User: The target is a DUF2199 domain-containing protein.

Target sequence: MMCSQCGKDHADDLGELAFRRPDALFALSAEERESKVRESNDWCVIAGERFFLRALLPLAVAQLDDSYCIGIWVELQPRDFERVCELWSDEQQAAEPPFAVRLANSIANLPETVGLEGLLQLSGPTSRPSVTLTASSHPLAMEQANGISLHRAHEYSVVFA

Starting minibinder sequence: PLIIEIKTVKDLEDVVKNADNIDLANADIKVTGLVNKDTDKETRAKIDALMLKLIVKVRKQKR

Predicted complex (target, then binder):
């Protein structure tokens, strides 16, 4: 599909922006990470006090019958993380009401995204949970609510990485 | 402090199963070698579930 803004075909080159770890780890020395951090591909716990999950933040793309999903980490309150752990393998987990979370990654070229509030919806034990940002004037929240162009999705995949 | 080494999935299973009889809150729990690039998805999922149970059990003992 040809982009009307720049004349390039963005659909063939879209890589979804994804973060490997929550930003909180960057504040730790190598020694602190070794002794305080437990992590896997989908969860991270710092010092038994801060709890993070890898989630998807979908942005509807107007030119596609699909979404551009940002892979982003979120922070949960400790008791909510415990509840997620109880539901980890539960086939009925999507029935659980969403959890209040905060984004845990900054995105280049956007106003600060760390700390943005949202709701995390579990999507089944073999699917990543999704986050819906609380309505606000922040550009990311507005784009999630309104959708984005294919050109904007390309910017996320190439420029904002 | 008590040192608990977890090197296999069976080690992890045993610790989680016996957690109520172990002072996990004051233990130094070392986990090594459970996952590498050759570990299949089913085994990774099992390890994640067990590790999360262990983390919760440690946290509950500290409360």
């Amino acid at each position: 599909m040809m982009c009307s803004q720049c004349g390039k075909d963005h659909a063939d080159d879209l890589g979804e922006l994804a973060f490997r770890r929550p930003d909180a780890l960057f504040a730790l020395s190598a020694e602190e990470r070794e002794s305080k951090v437990r992590e896997s591909n989908d969860w991270c716990v710092i010092a038994g006090e801060r709890f993070f999950l890898r989630a998807l933040l979908p942005l509807a793309v107007a030119q596609l019958d699909d979404s551009y999903c940002i892979g982003i980490w979120v922070e949960l309150q400790p008791r909510d993380f415990e509840r997620v752990c109880e539901l980890w393998s539960d086939e009925q987990q999507a029935a659980e009401p969403p959890f209040a979370v905060r984004l845990a990654n900054s995105i280049a070229n956007l106003p600060e995204t760390v700390g943005l509030e949202g709701l995390l919806q579990l999507s089944g034990p073999t699917s990543r949970p999704s986050v819906t940002l609380t309505a606000s004037s922040h550009p990311l929240a507005m784009e999630q609510a309104n959708g984005i162009s294919l050109h904007r999705a390309h910017e996320y995949s190439v420029v904002f990485a | 402090p008590l040192i608990i080494e977890i090197k296999t999935v069976k080690d992890l299973e045993d610790v989680v199963k016996n957690a109520d009889n172990i002072d996990l809150a004051n233990a130094d729990i070392k986990v090594t070698g459970l996952v590498n690039k050759d570990t299949d998805k089913e085994t990774r999922a099992k390890i994640d579930a067990l590790m999360l149970k262990l983390i919760v059990k440690v946290r509950k003992q500290k409360r």

Reply: All structures and binding outcomes discussed here are computational predictions, not laboratory measurements.

User: Which direction does predicted binding move with N21S+D28E in the binder?

Reply: Upward, and this variant becomes the incumbent, the design that further mutations build on. Position 21 in the first helix and position 28 in the second strand have no stable contact with the target before or after, so the contacts don't explain the gain.

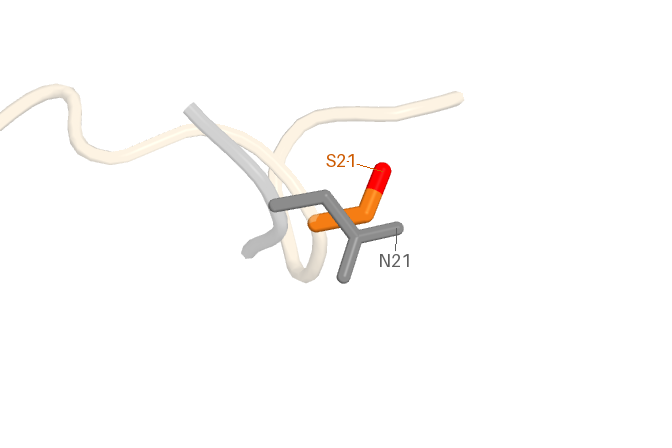
N21S, with the old side chain gray and the new one orange; target residues, blue in close-ups, are too distant to appear. Only one of the repeated predictions is pictured each time, with dashes for its possible hydrogen bonds; the description keeps to bonds found in a majority of the models.

User: Is the K57E variant predicted to bind more strongly?

Reply: Yes, it appears to, and K57E is carried forward. Neither side chain at this second-helix position engages the target, and the binder's K60 loses its salt bridge to target E86. The cause of the improvement is unclear.

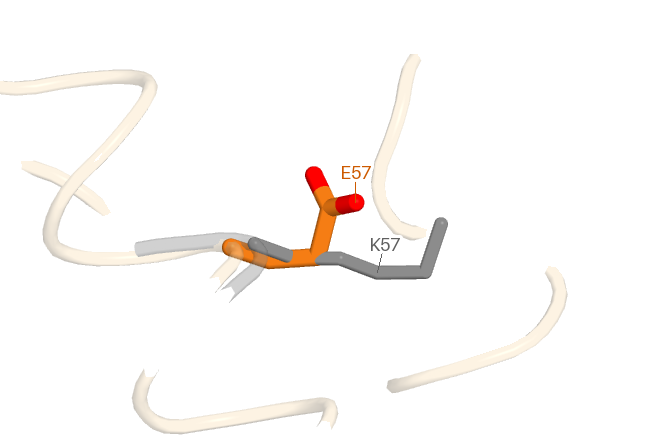
K57E, with no target residue near enough to draw.

User: Is modelled binding lower or higher after V56H+K60N?

Reply: Much lower, so the incumbent stays. The binder's V56 rests against target E82 and C85, while its K60 has no lasting partner. The variant cannot be placed reliably. Histidine may fit poorly where a compact, nonpolar valine sat, but the mutations aren't tested separately.

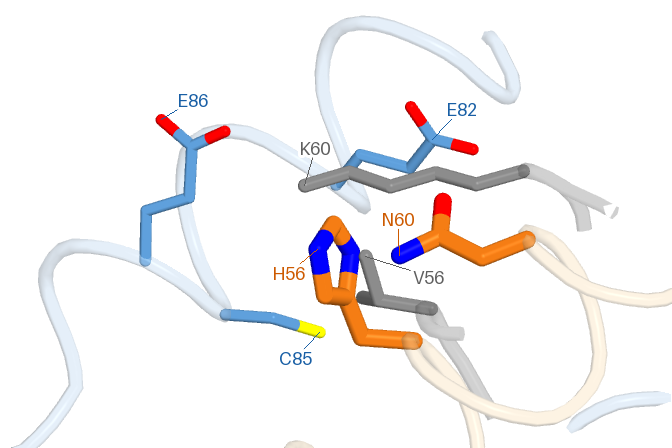
V56H+K60N beside target E82, C85 and E86.

User: Which way does V31Y move expected binding?

Reply: Sharply downward. Valine in the binder's second strand only grazes target R38, whereas tyrosine packs against it. Meanwhile, binder I55 loses contact with R38, and binder D48 loses its hydrogen bond to target W43. The bulky ring seems to gain its contact at the expense of others, and valine stays.

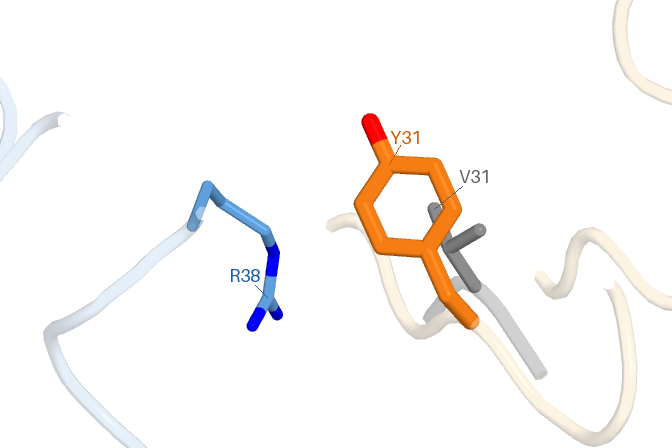
V31Y next to target R38.

User: Is V31W+D48L predicted to strengthen binding?

Reply: No, it appears far weaker, with no dependable docking arrangement. Binder D48, in the second helix, hydrogen-bonds to target S40 and W43, which a leucine side chain cannot do. Tryptophan also puts another large ring at position 31, so either mutation could be responsible.

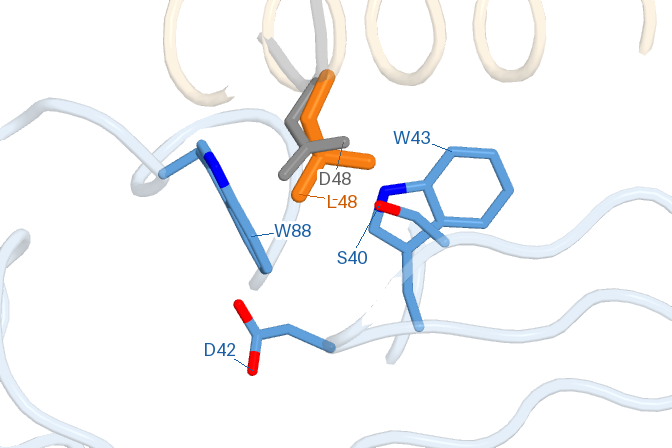
D48L overlaid on the incumbent's pose, with target S40, D42, W43 and W88.

User: Is computed binding lower or higher with R44P+K60R?

Reply: Far lower. Binder position 44 loses its faint contact with target N41, and position 60 remains unengaged, though binder D48 gains packing against target W88. These small changes explain little. Proline lacks the backbone hydrogen that helices use for bonding, so it may unsettle the second helix.

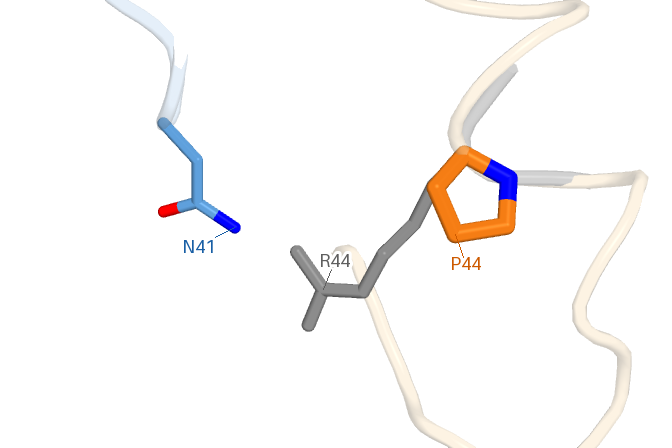
R44P near target N41.

User: Where does I29K+M51I take predicted binding?

Reply: Steeply downward, leaving the binder's placement uncertain. In the incumbent, I29 makes a backbone hydrogen bond to target R38, and M51 lies against target W43. Lysine could in principle keep a backbone bond but might disturb the strand, while branched isoleucine might not reproduce methionine's flexible fit.

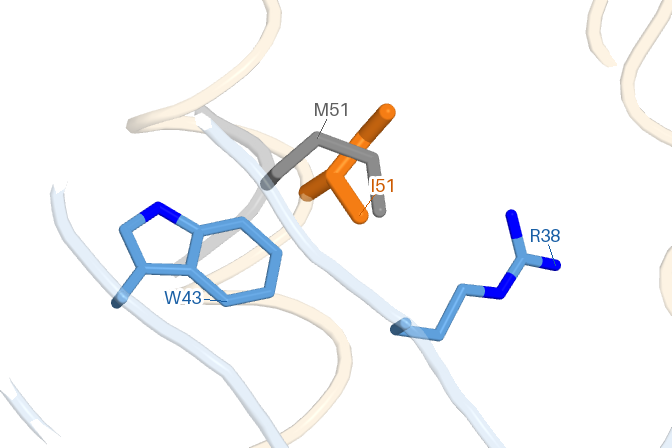
M51I with target R38 and W43.

User: Should M51I+V56K bind more strongly, according to the predictions?

Reply: No, it is expected to bind much more weakly, and no trustworthy complex emerges. Both mutations alter nonpolar contacts of the second helix: M51 with target W43, and V56 with target E82 and C85. M51I has now appeared in two losing pairs, but neither isolates its effect.

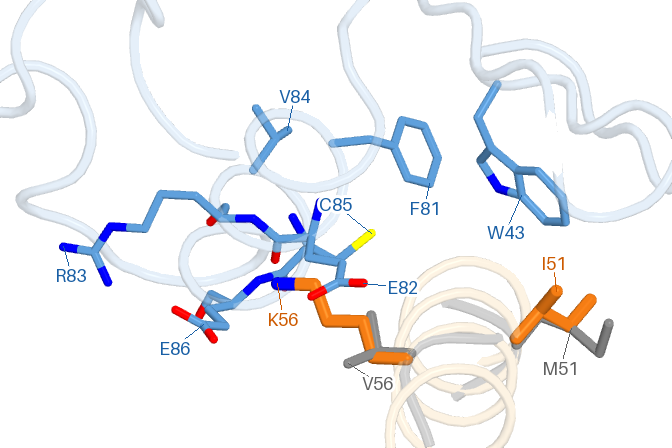
M51I+V56K superimposed on the incumbent's pose, with target residues including W43, E82 and C85.

User: Does D48L+R59F leave modelled binding lower or higher?

Reply: Much lower, without a reliable bound structure. Binder R59, late in the second helix, hydrogen-bonds to the target's G48 backbone, lies against its F51 and E82, and forms a salt bridge with that glutamate. The variant removes hydrogen-bonding side chains at both 48 and 59, plausibly loosening the helix at two points.

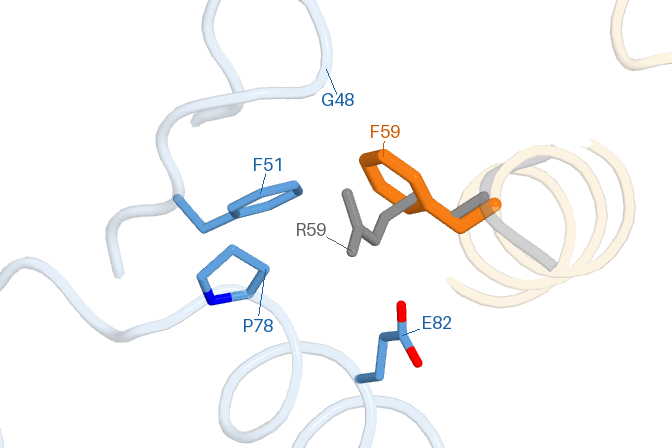
R59F laid onto the incumbent's pose, among target G48, F51, P78 and E82.

User: Which direction does expected binding go with A49E+R59K?

Reply: Far downward, and the docking is uncertain. Binder A49 just brushes target W88 and S89, where a larger, charged glutamate may be unwelcome. Lysine keeps the positive charge at 59 but lacks arginine's reach and flat tip. Conserving that charge is not enough to protect this pair.

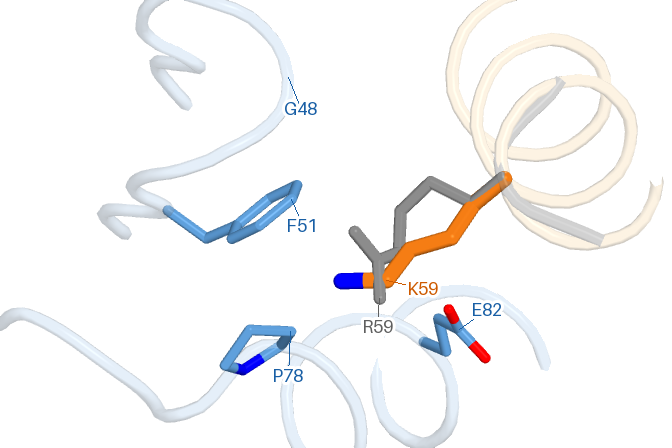
R59K overlaid on the incumbent's pose, with target G48, F51, P78 and E82.

User: Is R44N+M51D predicted to bind more tightly?

Reply: No, it looks far weaker and has no well-defined position on the target. Binder R44 only skims target N41, but M51 packs against target W43. A short, charged aspartate is a poor substitute beside that aromatic ring, making M51D the likelier cause, though unproven.

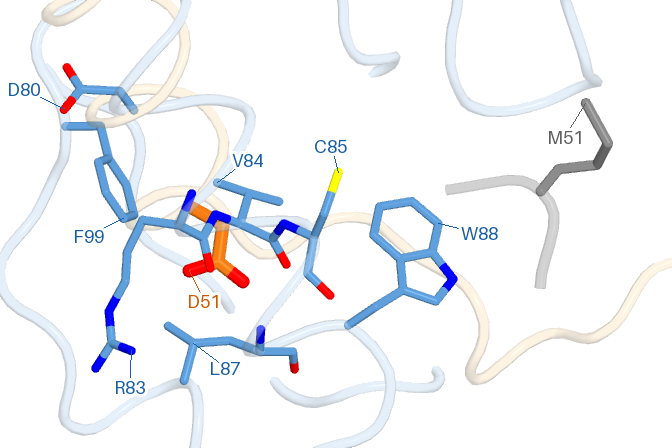
M51D superimposed on the incumbent's pose, with target residues including V84, C85 and W88.

User: Is predicted affinity lower or higher after I3E+I55F?

Reply: Much lower. Binder I55 touches target R38 and W43; phenylalanine instead meets W43 and V45. The binder shifts, and its R59 loses both packing and the salt bridge with target E82. The larger ring may force that shift, although I3E, in the first strand and without target contacts, could affect the fold.

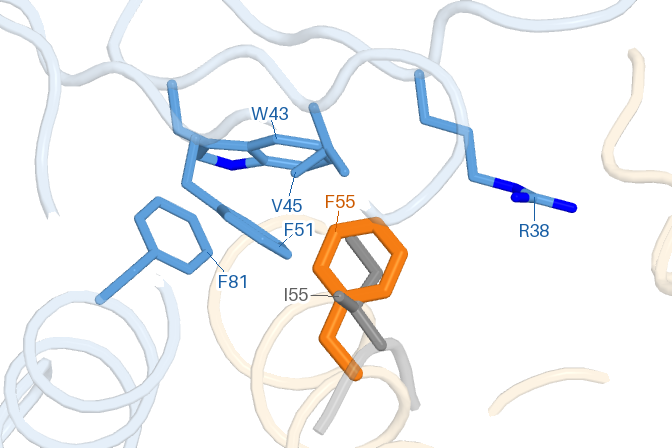
I55F among target R38, W43, V45, F51 and F81.

User: Which way does computed binding move with R59Y?

Reply: Sharply downward. Tyrosine rests on target G48 but gives up arginine's hydrogen bond there and its contacts with target F51 and E82. Binder I29 also loses its backbone bond to target R38. New contacts from binder V56 to target F81 and binder K60 to target E82 don't compensate. The rigid ring seems ill suited to this site.

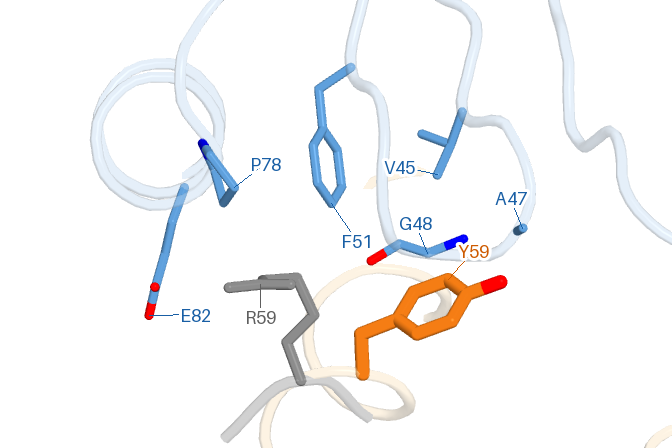
R59Y with target residues including G48, F51, P78 and E82.

User: Is the L52A variant expected to bind more strongly?

Reply: No, far more weakly, with no credible bound arrangement predicted. Binder L52, midway along the second helix, nestles among target W43, F81, C85 and W88. Alanine's methyl group probably cannot fill this largely aromatic pocket. As a single mutation, it gives direct evidence that the leucine matters.

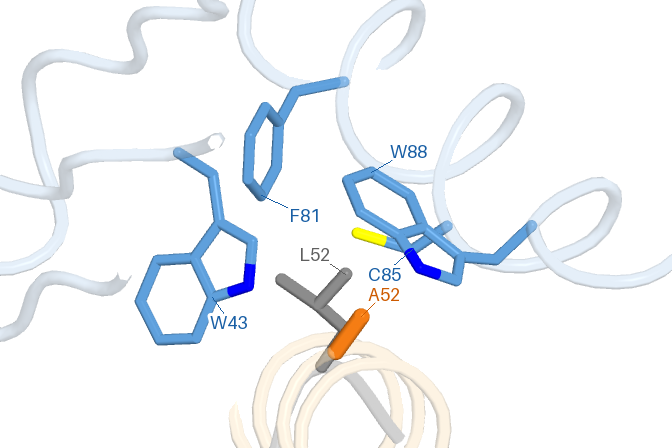
L52A surrounded by target W43, F81, C85 and W88.

User: Is modelled binding lower or higher after K41E+R59M?

Reply: Higher, and both mutations join the incumbent. Binder position 41 makes no lasting target contact either way. Methionine at 59 gives up arginine's bonds to target G48 and E82 and settles against target F51 and P78. A flexible, nonpolar chain plausibly suits those two rings, although K41E may share the credit.

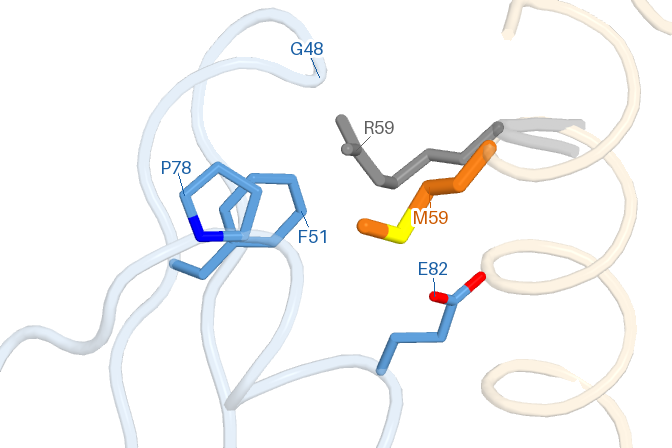
R59M beside target G48, F51, P78 and E82.

User: Where does predicted binding go with L52F+K60I?

Reply: Steeply downward, so the incumbent stands. Phenylalanine keeps leucine's target partners and adds V84. Isoleucine packs against target E82, which lysine only grazed, and binder V56 gains target F81. Extra contact need not mean a better fit: the ring may crowd the pocket, or isoleucine may suit the acidic surface poorly.

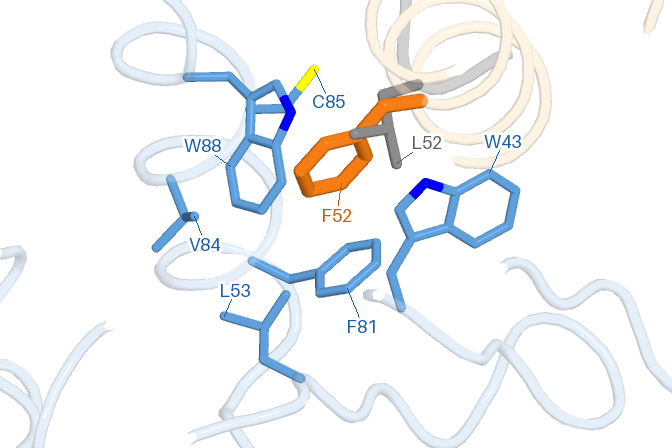
L52F among target W43, L53, F81, V84, C85 and W88.

User: Is I29Q+V31W predicted to improve binding?

Reply: No, it appears much weaker. Glutamine preserves the backbone bond to target R38, and tryptophan presses on that arginine where valine hardly reached it. As with V31Y, binder D48 loses its bond to target W43 and binder I55 loses R38. The repetition points to bulk at 31, though I29Q may contribute.

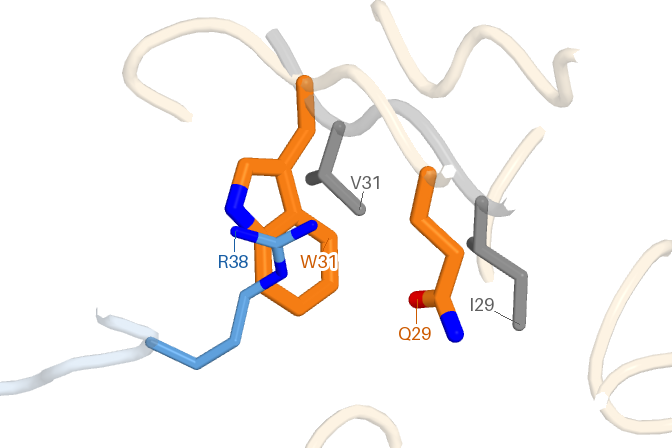
I29Q+V31W next to target R38.

User: Does expected binding end up lower or higher with D48S+M51L?

Reply: Far lower. Serine still hydrogen-bonds to target S40 and W43, leucine still lies against W43, and the negative charge near target D42 is gone. The contacts don't account for this loss.

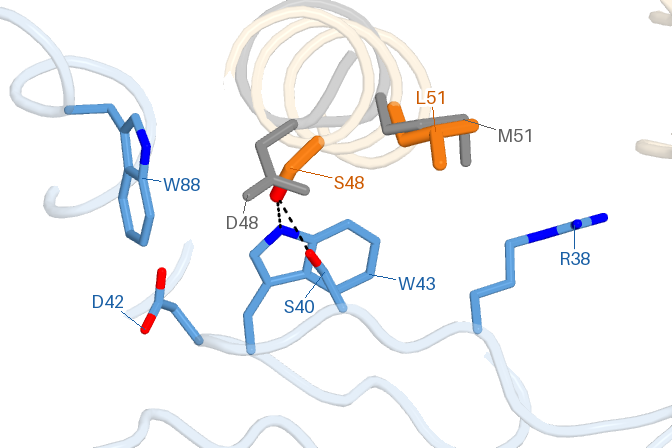
D48S+M51L with target R38, S40, D42, W43 and W88.

User: Which direction does M59L+R63K move computed binding?

Reply: Far downward. Leucine keeps methionine's contact with target F51 but misses P78, and binder I55 loses target R38. Lysine at the binder's tail preserves the salt bridge to target E82. Leucine's shorter, branched shape may be the problem, but its effect isn't isolated.

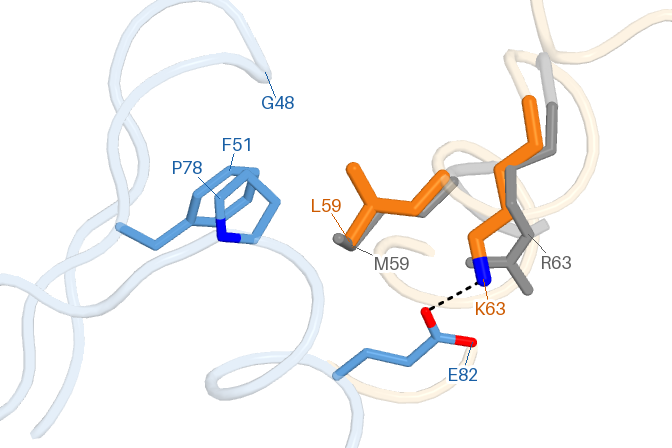
M59L+R63K near target G48, F51, P78 and E82.

User: Which design is best overall, and what does this target want from a binder?

Reply: The best carries N21S+D28E+K41E+K57E+R59M and is predicted to bind far better than the starting design, with a confidently modelled interface.

Final sequence: PLIIEIKTVKDLEDVVKNADSIDLANAEIKVTGLVNKDTDEETRAKIDALMLKLIVEVMKQKR

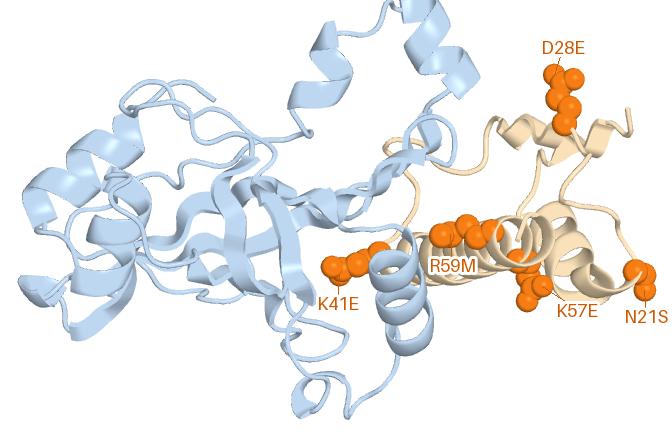
The final complex, with the target pale blue, the binder pale orange and side chains that differ from the start as orange spheres.

The predictions favor a closely fitted, nonpolar face on the binder's second helix. Leucine at 52 fills the pocket formed by target W43, F81, C85 and W88. Around it, binder M51 and I55 cover target W43, with I55 also reaching R38, and compact V56 meets target E82 and C85. At 59, the favored design has flexible methionine against target F51 and P78.

Polar contacts frame that face: binder D48 hydrogen-bonds to target S40 and W43, the binder's I29 backbone bonds to target R38, and its positively charged R63 pairs with target E82. The other retained mutations lie outside the interface and mostly introduce glutamate, with benefits the contacts leave unexplained.

The predictions argue most directly against shrinking L52 to alanine or placing a large ring at 31 or 59. Paired mutations also suggest avoiding aromatics at 52 or 55, replacements for D48 or M51, larger polar residues at 56, and proline within the second helix.